# Side-chain replacements in a minibinder against a putative pre-16S rRNA nuclease

The target is a putative pre-16S rRNA nuclease from Pseudomonadota.

Target sequence: MNINKFKNKIIKNKPLLGIDFGEKRIGLALSDSLLMIASPYKIVYSVKEFDAEIQKLDLGGVIVGYPLQMNGEEGEIAKKARAFGDRIYTKFKLPIFLKDERLSSCAVERMMIEEFDLSREKRKKAIDKNAAAFILQGFLDQLSNIKE

Starting binder sequence: MSFKKIELFLIFLFELAKIVYQIVKLDLSKEEKKELEEEFREILRGFLAKYLGLDEDVTVKIDKIDGQYYIFILIGETIYYVAAKKLLRKKEQ

This is the structural model for those sequences.
Amino acid sequence: MNINKFKNKIIKNKPLLGIDFGEKRIGLALSDSLLMIASPYKIVYSVKEFDAEIQKLDLGGVIVGYPLQMNGEEGEIAKKARAFGDRIYTKFKLPIFLKDERLSSCAVERMMIEEFDLSREKRKKAIDKNAAAFILQGFLDQLSNIKE
Amino acid sequence: MSFKKIELFLIFLFELAKIVYQIVKLDLSKEEKKELEEEFREILRGFLAKYLGLDEDVTVKIDKIDGQYYIFILIGETIYYVAAKKLLRKKEQ
């Protein structure tokens, strides 16, 4: 789905959910209702836990990280992320956008090194804890740019 | 932190970031920018403690990366960032 079609399908004045899908854990992030800033929300460890959490939330749409290989091909984990997004649409009737992750981390990594002076170990830890929020923030920034 | 508390904080953070950016546009010295960062750090700590019941270490950095101003905020291990162009878009209306 292109970003313009997704923008037209989101429920206005409601936050978006960002998802860092993994087989062993699923990272969740939430935005404000004005779609400006993303925050980490929770990590869940099963689809059952995920379903319980999403039912508590009043969302306008869902952004799922889409970890394409650098050549643009859909690897095994990217296929599973897309399938997870399809499941959310089918079960919860929320609009879904797959966010290409290939170029999303450069500014954030420079920020951690240059602005916060984080060690390599602390940077890895920060990336792991903030991954869903970085996906969602990248989308919010992309959304704000589509009317140049 | 509850869903509602997260949204309240993010709205507050966005409004604060707009004020910070308007001040930074005045070509502050490095010392003035550090003072601004510290002031906003204290405001954020106050908000977290008073309205969210959180006692977290807060760092605020305002800097330019690839020609774009960002406001970077570290609260514990959680990172927030707001790009300056995002803050300016409503002025064009």

All structures here are predicted, and every effect comes from comparing modelled interfaces rather than from measurement.

1. Thr59→Tyr/Lys61→Tyr/Phe72→Val/Ile79→Ala is expected to reduce affinity greatly relative to the starting binder, the first parent. These strand positions originally cover a largely hydrophobic patch on the target: Thr59, Lys61 and Phe72 meet its Phe116, while Ile79 lies against its Met111, Met112 and Phe134. Shrinking Phe72 and Ile79 plausibly leaves this patch poorly covered, but the variant cannot be placed reliably, so its contacts are unknown.

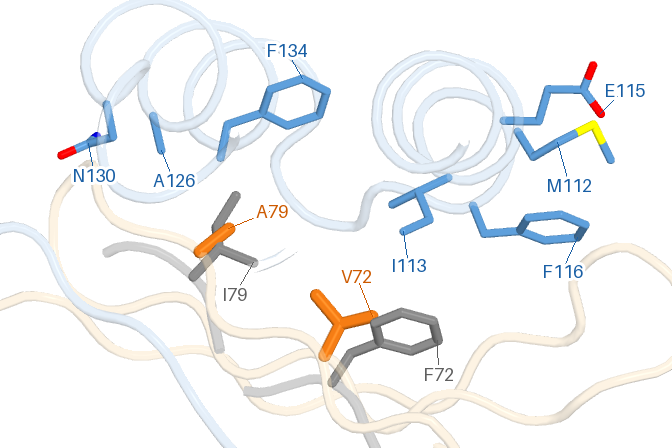
Ile79→Ala and Phe72→Val near target Met112, Phe116 and Phe134, with old side chains in gray, new ones in orange and target residues in blue. Here and below, any dashes link polar atoms that lie close in one sampled model; the discussion ignores those that don't recur across predictions.

2. Arg89→Gln is expected to leave affinity about the same. In the binder's third helix, the arginine hydrogen-bonds to target Asn145 and the backbone of target Ser144, whereas the shorter glutamine only grazes Ser144. Those bonds may be worth little, as is common where water competes, or new contacts from binder Ile65 to target Ala107 and Arg110 may compensate. The parent is kept.

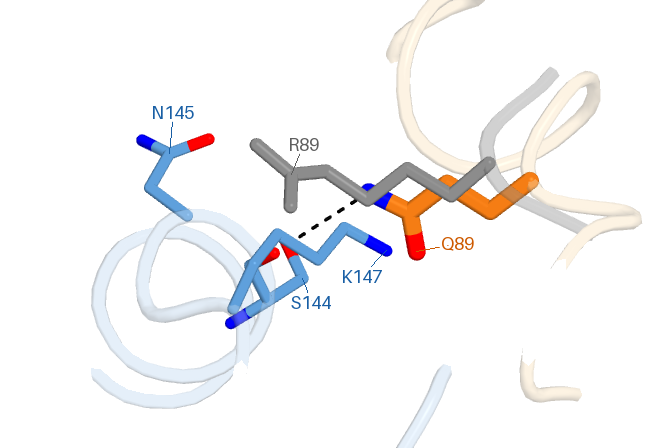
Arg89→Gln beside target Ser144, Asn145 and Lys147.

3. A large reduction in affinity is expected from Ile6→Val/Glu7→Asp/Leu10→Met, all in the first helix. Valine loses the isoleucine's contact with target Tyr41. Aspartate preserves the hydrogen bonds to target Ser33 but brings its negative charge close to target Asp32, while methionine covers much the same surface as leucine. Charge repulsion and lost packing are both plausible causes, and the variant is dropped.

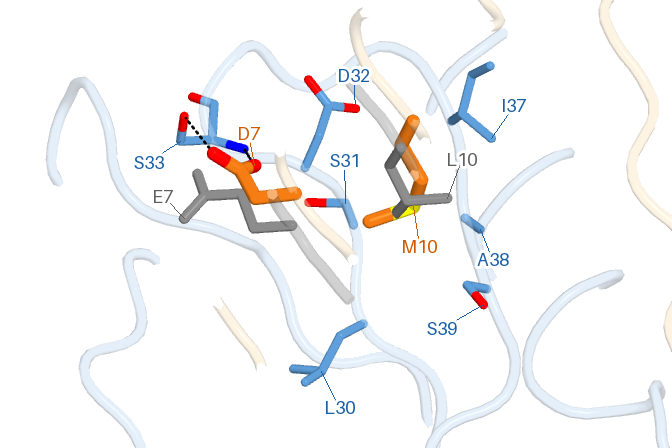
Leu10→Met and Glu7→Asp near target Asp32, Ser33 and Ile37.

4. With Phe14→Leu, expected affinity is essentially unchanged. Either side chain reaches from the first helix to target Met36 and Ile37, although binder Glu7 loses a hydrogen bond to target Ser33 in the variant. An aliphatic group appears to serve this hydrophobic spot as well as a ring. The parent stays.

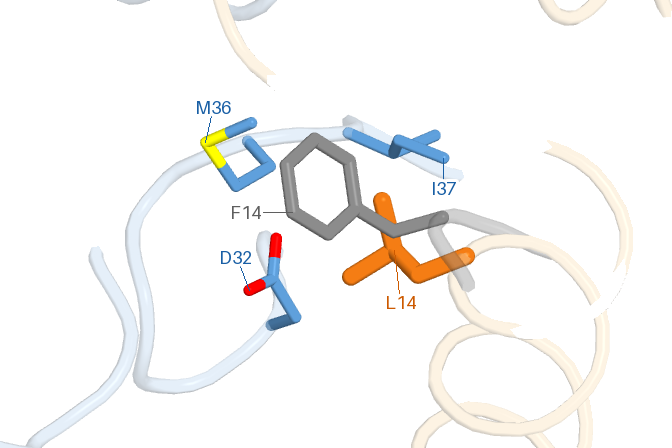
Phe14→Leu beside target Met36 and Ile37.

5. Ile65→Met is expected to enhance affinity. From the first strand, isoleucine only brushes target Arg110 and Met111, and methionine adds a similarly light touch on target Ala107. Elsewhere, binder Ile79 gains contact with target Phe116 as binder Lys61 loses it. The flexible, unbranched side chain may let the sheet settle better, though these small shifts do not clearly explain the gain. This variant becomes the parent.

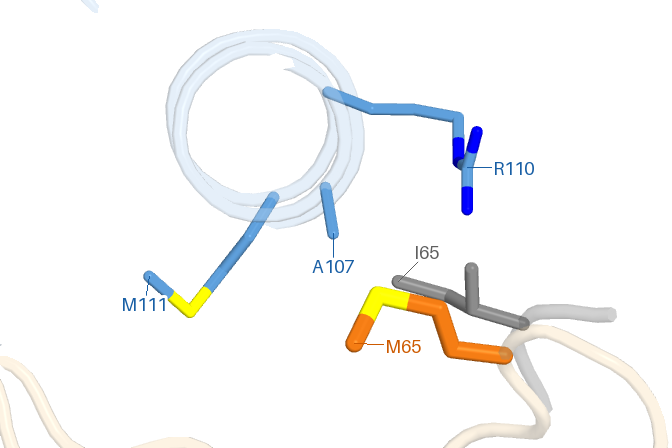
Ile65→Met near target Ala107, Arg110 and Met111.

6. Lys61→Arg is expected to make little difference to affinity. Both residues lie against target Glu115 from the first strand, and neither forms a salt bridge with it. Exchanging one long, positive side chain for another preserves the local chemistry, and the replacement is not adopted.

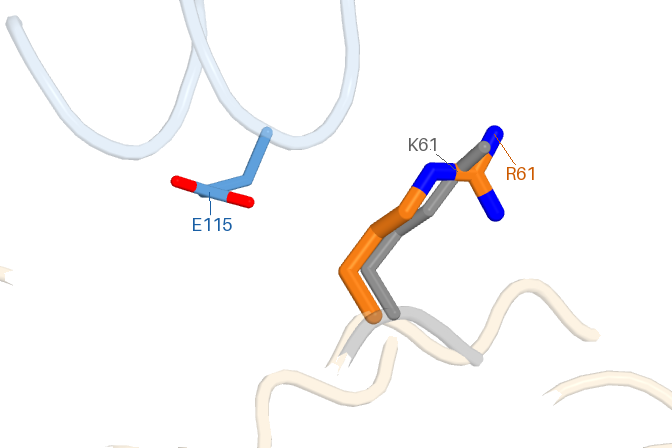
Lys61→Arg beside target Glu115.

7. Ser2→Asp/Glu7→Thr/Lys85→Arg/Arg89→Glu is expected to reduce affinity sharply. Asp2, near the binder's amino terminus, makes only a glancing contact with target Tyr41, and Thr7 lacks the glutamate's hydrogen bonds to target Ser33. In the third helix, Arg85 gains a hydrogen bond to target Asn145, but Glu89 gives up the salt bridge that Arg89 makes with target Glu148 in this parent. The added negative charge may contribute, although no replacement is isolated. The parent is retained.

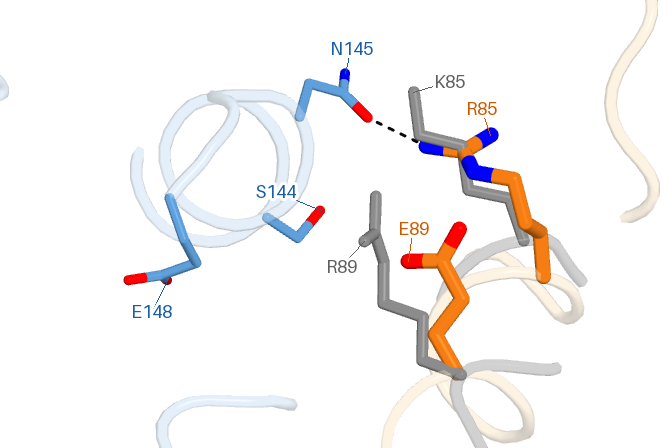
Lys85→Arg and Arg89→Glu near target Ser144, Asn145 and Glu148.

8. For Met1→Trp/Glu7→Lys/Ile73→Val/Arg89→Trp, the expectation is a steep reduction in affinity. The parent's Glu7 and Arg89 make polar contacts with target Ser33 and Glu148, respectively, while its Met1 and second-strand Ile73 barely reach the target. The charge reversal or the bulky tryptophans could be disruptive, but there is no dependable model of the complex to tell. The variant is discarded.

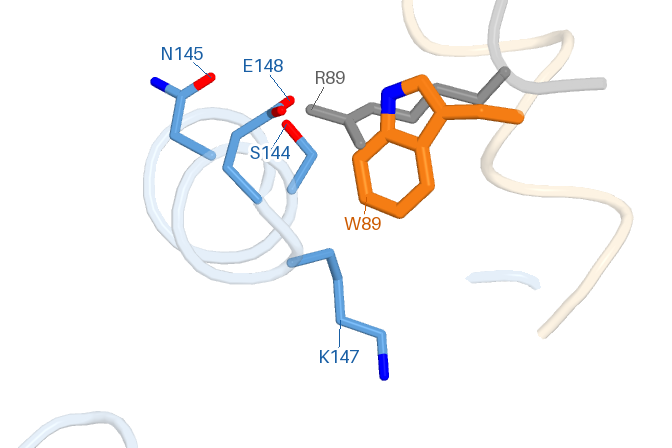
Arg89→Trp near target Ser144, Asn145 and Glu148.

9. Ile6→Leu/Glu7→Thr/Leu10→Thr is expected to enhance affinity. Leu6 leaves target Tyr41 and takes over the surface formerly covered by Leu10, comprising target Ser31, Asp32, Ile37 and Ser39. The small, polar Thr10 hydrogen-bonds to target Asp32, and Thr7 keeps a bond to the backbone of target Ser33. The backbone of binder Met1 also gains bonds to target Ser39 and Pro40. The first helix seems to reseat as a unit, which may be why Thr7 makes a contact here that it lacks in variant 7. All three replacements pass into the new parent.

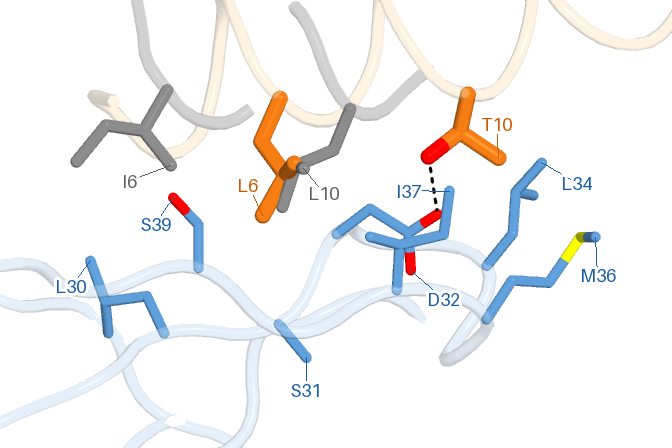
Leu10→Thr and Ile6→Leu near target Ser31, Asp32, Ile37 and Ser39.

10. Asp63→Ser/Leu74→Ile/Tyr81→Trp, spread across the three strands, is expected to reduce affinity substantially. Serine removes a negative charge near target Glu115, and isoleucine still meets target Phe116. Tryptophan trades the tyrosine's contact with target Met111 for target Val108 and Phe134, and hydrogen-bonds to target Asp141. These changes look reasonable locally, yet the hydrogen bonds from binder Met1 and Thr10 disappear, suggesting that a shift of the whole binder outweighs them. The parent stands.

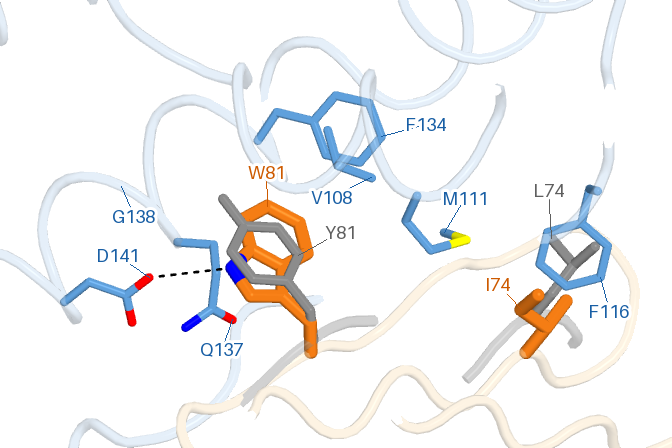
Tyr81→Trp and Leu74→Ile with target Val108, Phe116, Phe134 and Asp141.

11. Affinity is expected to fall considerably with Thr7→Ser/Phe14→Ile/Ile73→Val/Val82→Thr. Ile14 keeps contact with target Met36 and adds target Ile37, third-strand Thr82 meets Ile37 as valine does, and position 73 remains marginal. Ser7, however, loses the bond to target Ser33, and binder Met1 loses its backbone bonds. A less securely seated first helix is one possible explanation. This combination is set aside.

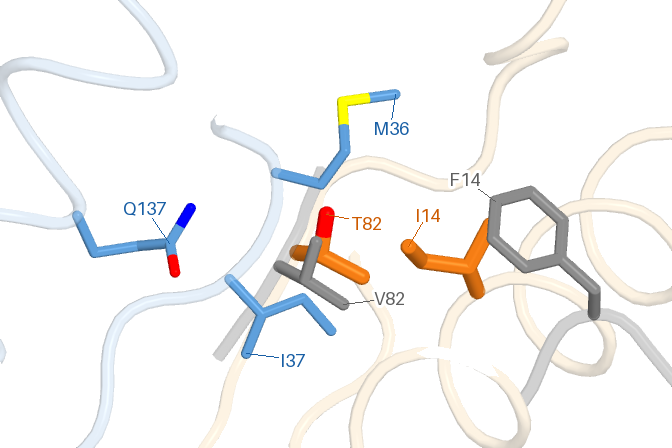
Phe14→Ile and Val82→Thr near target Met36 and Ile37, with the old binder overlaid on the new pose.

12. Ile73→Phe/Tyr80→Trp/Tyr81→Leu is expected to reduce affinity severely. In the parent's third strand, Tyr80 rests on target Ile37 and hydrogen-bonds to target Ser39, while Tyr81 meets target Met111 and Gln137. The replacements remove both hydroxyls, reshape these central side chains and add bulk at position 73. They may spoil the fit, but the variant's placement is too uncertain to show how, and the parent is kept.

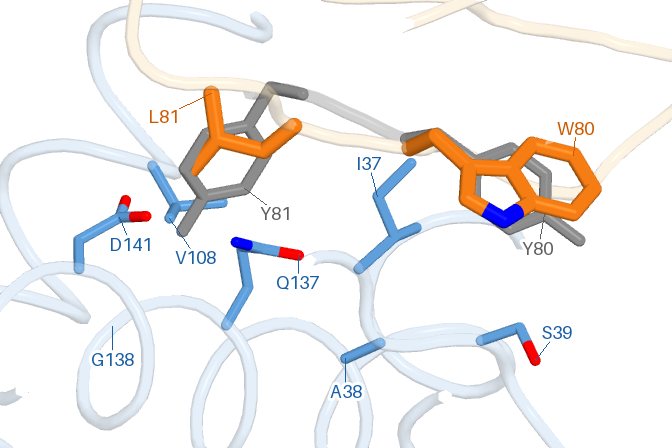
Tyr81→Leu and Tyr80→Trp near target Ile37, Ser39 and Gln137.

13. A marked reduction in affinity is expected for Lys61→Trp/Asp63→Asn/Glu77→Lys/Lys90→Tyr. Trp61 adds contact with target Met111 and a hydrogen bond to target Glu115, while Asn63 loses touch with Glu115. In the third helix, Tyr90 moves from target Met36 to Leu34. Loop residue Lys77 puts a positive charge near target Lys129 and loses the backbone bond to target Asn130. That mismatch could contribute, as could the loss of binder Met1's backbone bonds. The variant is not carried forward.

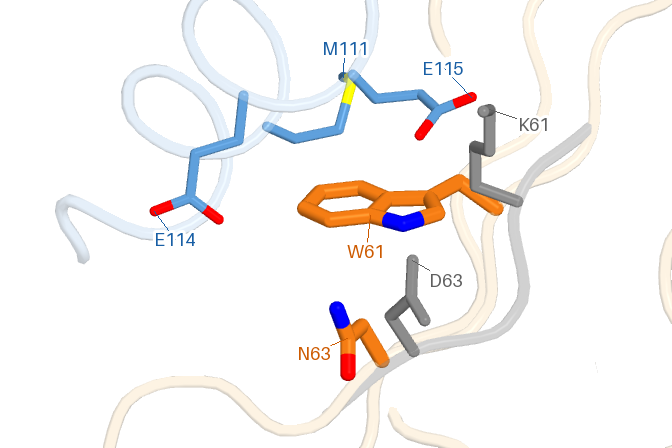
Lys61→Trp and Asp63→Asn beside target Met111, Glu114 and Glu115.

14. Leu74→Met/Glu77→Asp/Arg89→Glu is expected to reduce affinity. Met74 retains target Phe116 and reaches target Leu118, and Asp77 preserves the glutamate's contacts with target Lys129 and Asn130. Glu89 loses only a faint contact with target Ser144. Farther away, binder Thr10 loses its bond to target Asp32, while binder Thr78 gains one to Lys129. These contacts offer no clear explanation, and the parent remains.

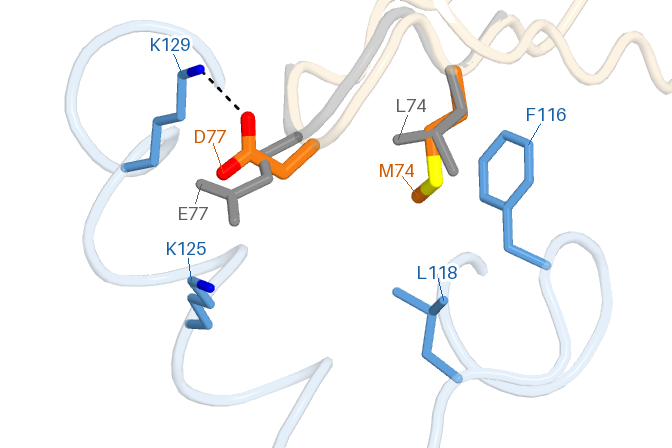
Glu77→Asp and Leu74→Met near target Phe116, Leu118 and Lys129.

15. Thr59→Arg is expected to reduce affinity. The first-strand arginine keeps the threonine's contact with target Phe116 and adds a hydrogen bond to its backbone. However, binder Ile79 loses contact with Phe116, and binder Met1 loses its bond to target Pro40. The long side chain may nudge the binder out of position, costing more than the new bond provides. Thr59 is retained.

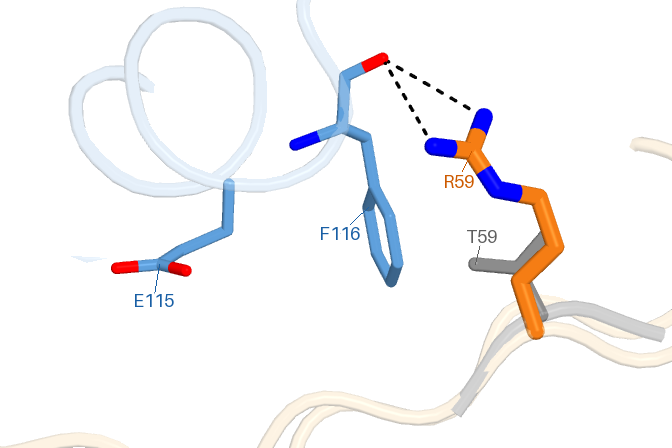
Thr59→Arg beside target Glu115 and Phe116.

16. Lys61→His/Tyr70→Phe/Phe72→Tyr/Glu77→Asp is expected to bring a large reduction in affinity. In the parent, Lys61 meets target Glu115, second-strand Tyr70 skims target Asp141, and Glu77 lies against target Lys129. Phe72 sits on target Met111 and Phe116, where an added hydroxyl could be costly to bury. This is conjecture, since no trustworthy binding arrangement emerges. The parent is unchanged.

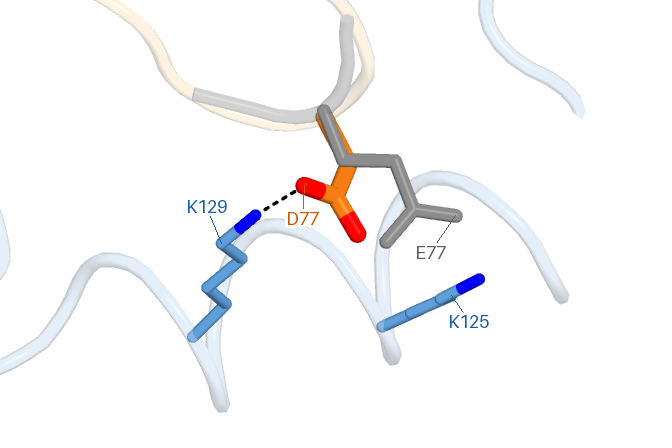
Glu77→Asp near target Lys125 and Lys129.

17. Phe14→Ile/Leu16→Asn/Thr78→Asn/Val82→Thr is expected to enhance affinity. Ile14, Asn78 and Thr82 preserve their predecessors' contacts with target Met36, Pro40 and Ile37, respectively, and first-helix position 16 has no steady target contact before or after. Binder Leu13 gains packing on target Ile37, and binder Ile79 on target Asn130, suggesting a subtly closer fit that no single replacement can claim. Ile14 and Thr82 also occur in variant 11, so their presence alone does not account for that loss. All four replacements are adopted.

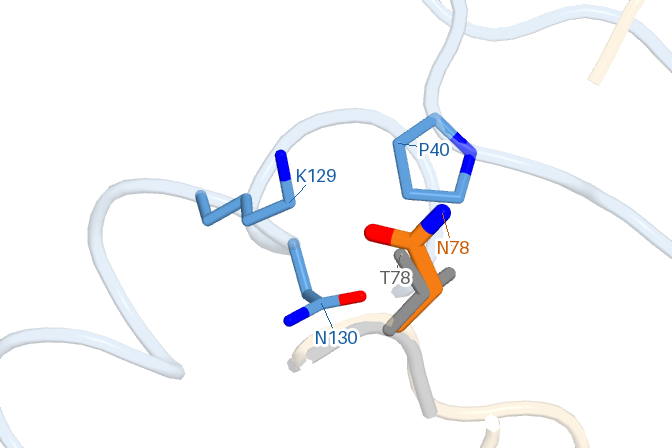
Thr78→Asn near target Pro40, Lys129 and Asn130.

Variant 17 is the best design overall, combining its own replacements with those of variants 5 and 9. Its interface is modelled with confidence, and it is expected to bind much more strongly than the starting binder.

Final binder sequence: MSFKKLTLFTIFLIENAKIVYQIVKLDLSKEEKKELEEEFREILRGFLAKYLGLDEDVTVKIDKMDGQYYIFILIGENIYYTAAKKLLRKKEQ

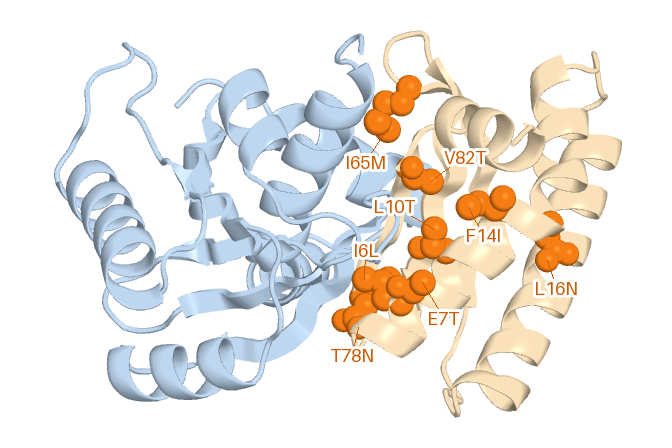
The final complex, with the target in pale blue, the binder in pale orange and side chains that differ from the start as orange spheres.

The predictions favor a binder that covers two neighboring surfaces of this target. The first, formed by target Met111, Met112, Phe116 and Phe134, suits hydrophobic and aromatic side chains, supplied by binder Met65, Phe72, Leu74, Ile79 and Tyr81. At its edge, compact threonine is preferred to arginine at binder position 59.

The second runs from target Ser31 to Pro40 and calls for mixed chemistry. Binder Leu6, Leu13 and Ile14 provide packing around target Met36 and Ile37. Small hydroxyl-bearing Thr7 and Thr10 bond to target Ser33 and Asp32, and binder Tyr80 and the Met1 backbone bond to target Ser39. Around these surfaces, the final model pairs binder Asp66 with target Arg110 and binder Lys86 with target Asp141, although neither pairing is tested by replacement.

Binder positions 14, 61 and 89 tolerate leucine, arginine and glutamine, respectively. The predictions argue against combinations that shrink or reshape Phe72, Ile79, Tyr80 or Tyr81, or that introduce like charges beside target Asp32 or Lys129, though this evidence comes from grouped replacements. They also discourage gaining a local hydrogen bond at the expense of contacts elsewhere, particularly those of the binder's amino terminus and first helix.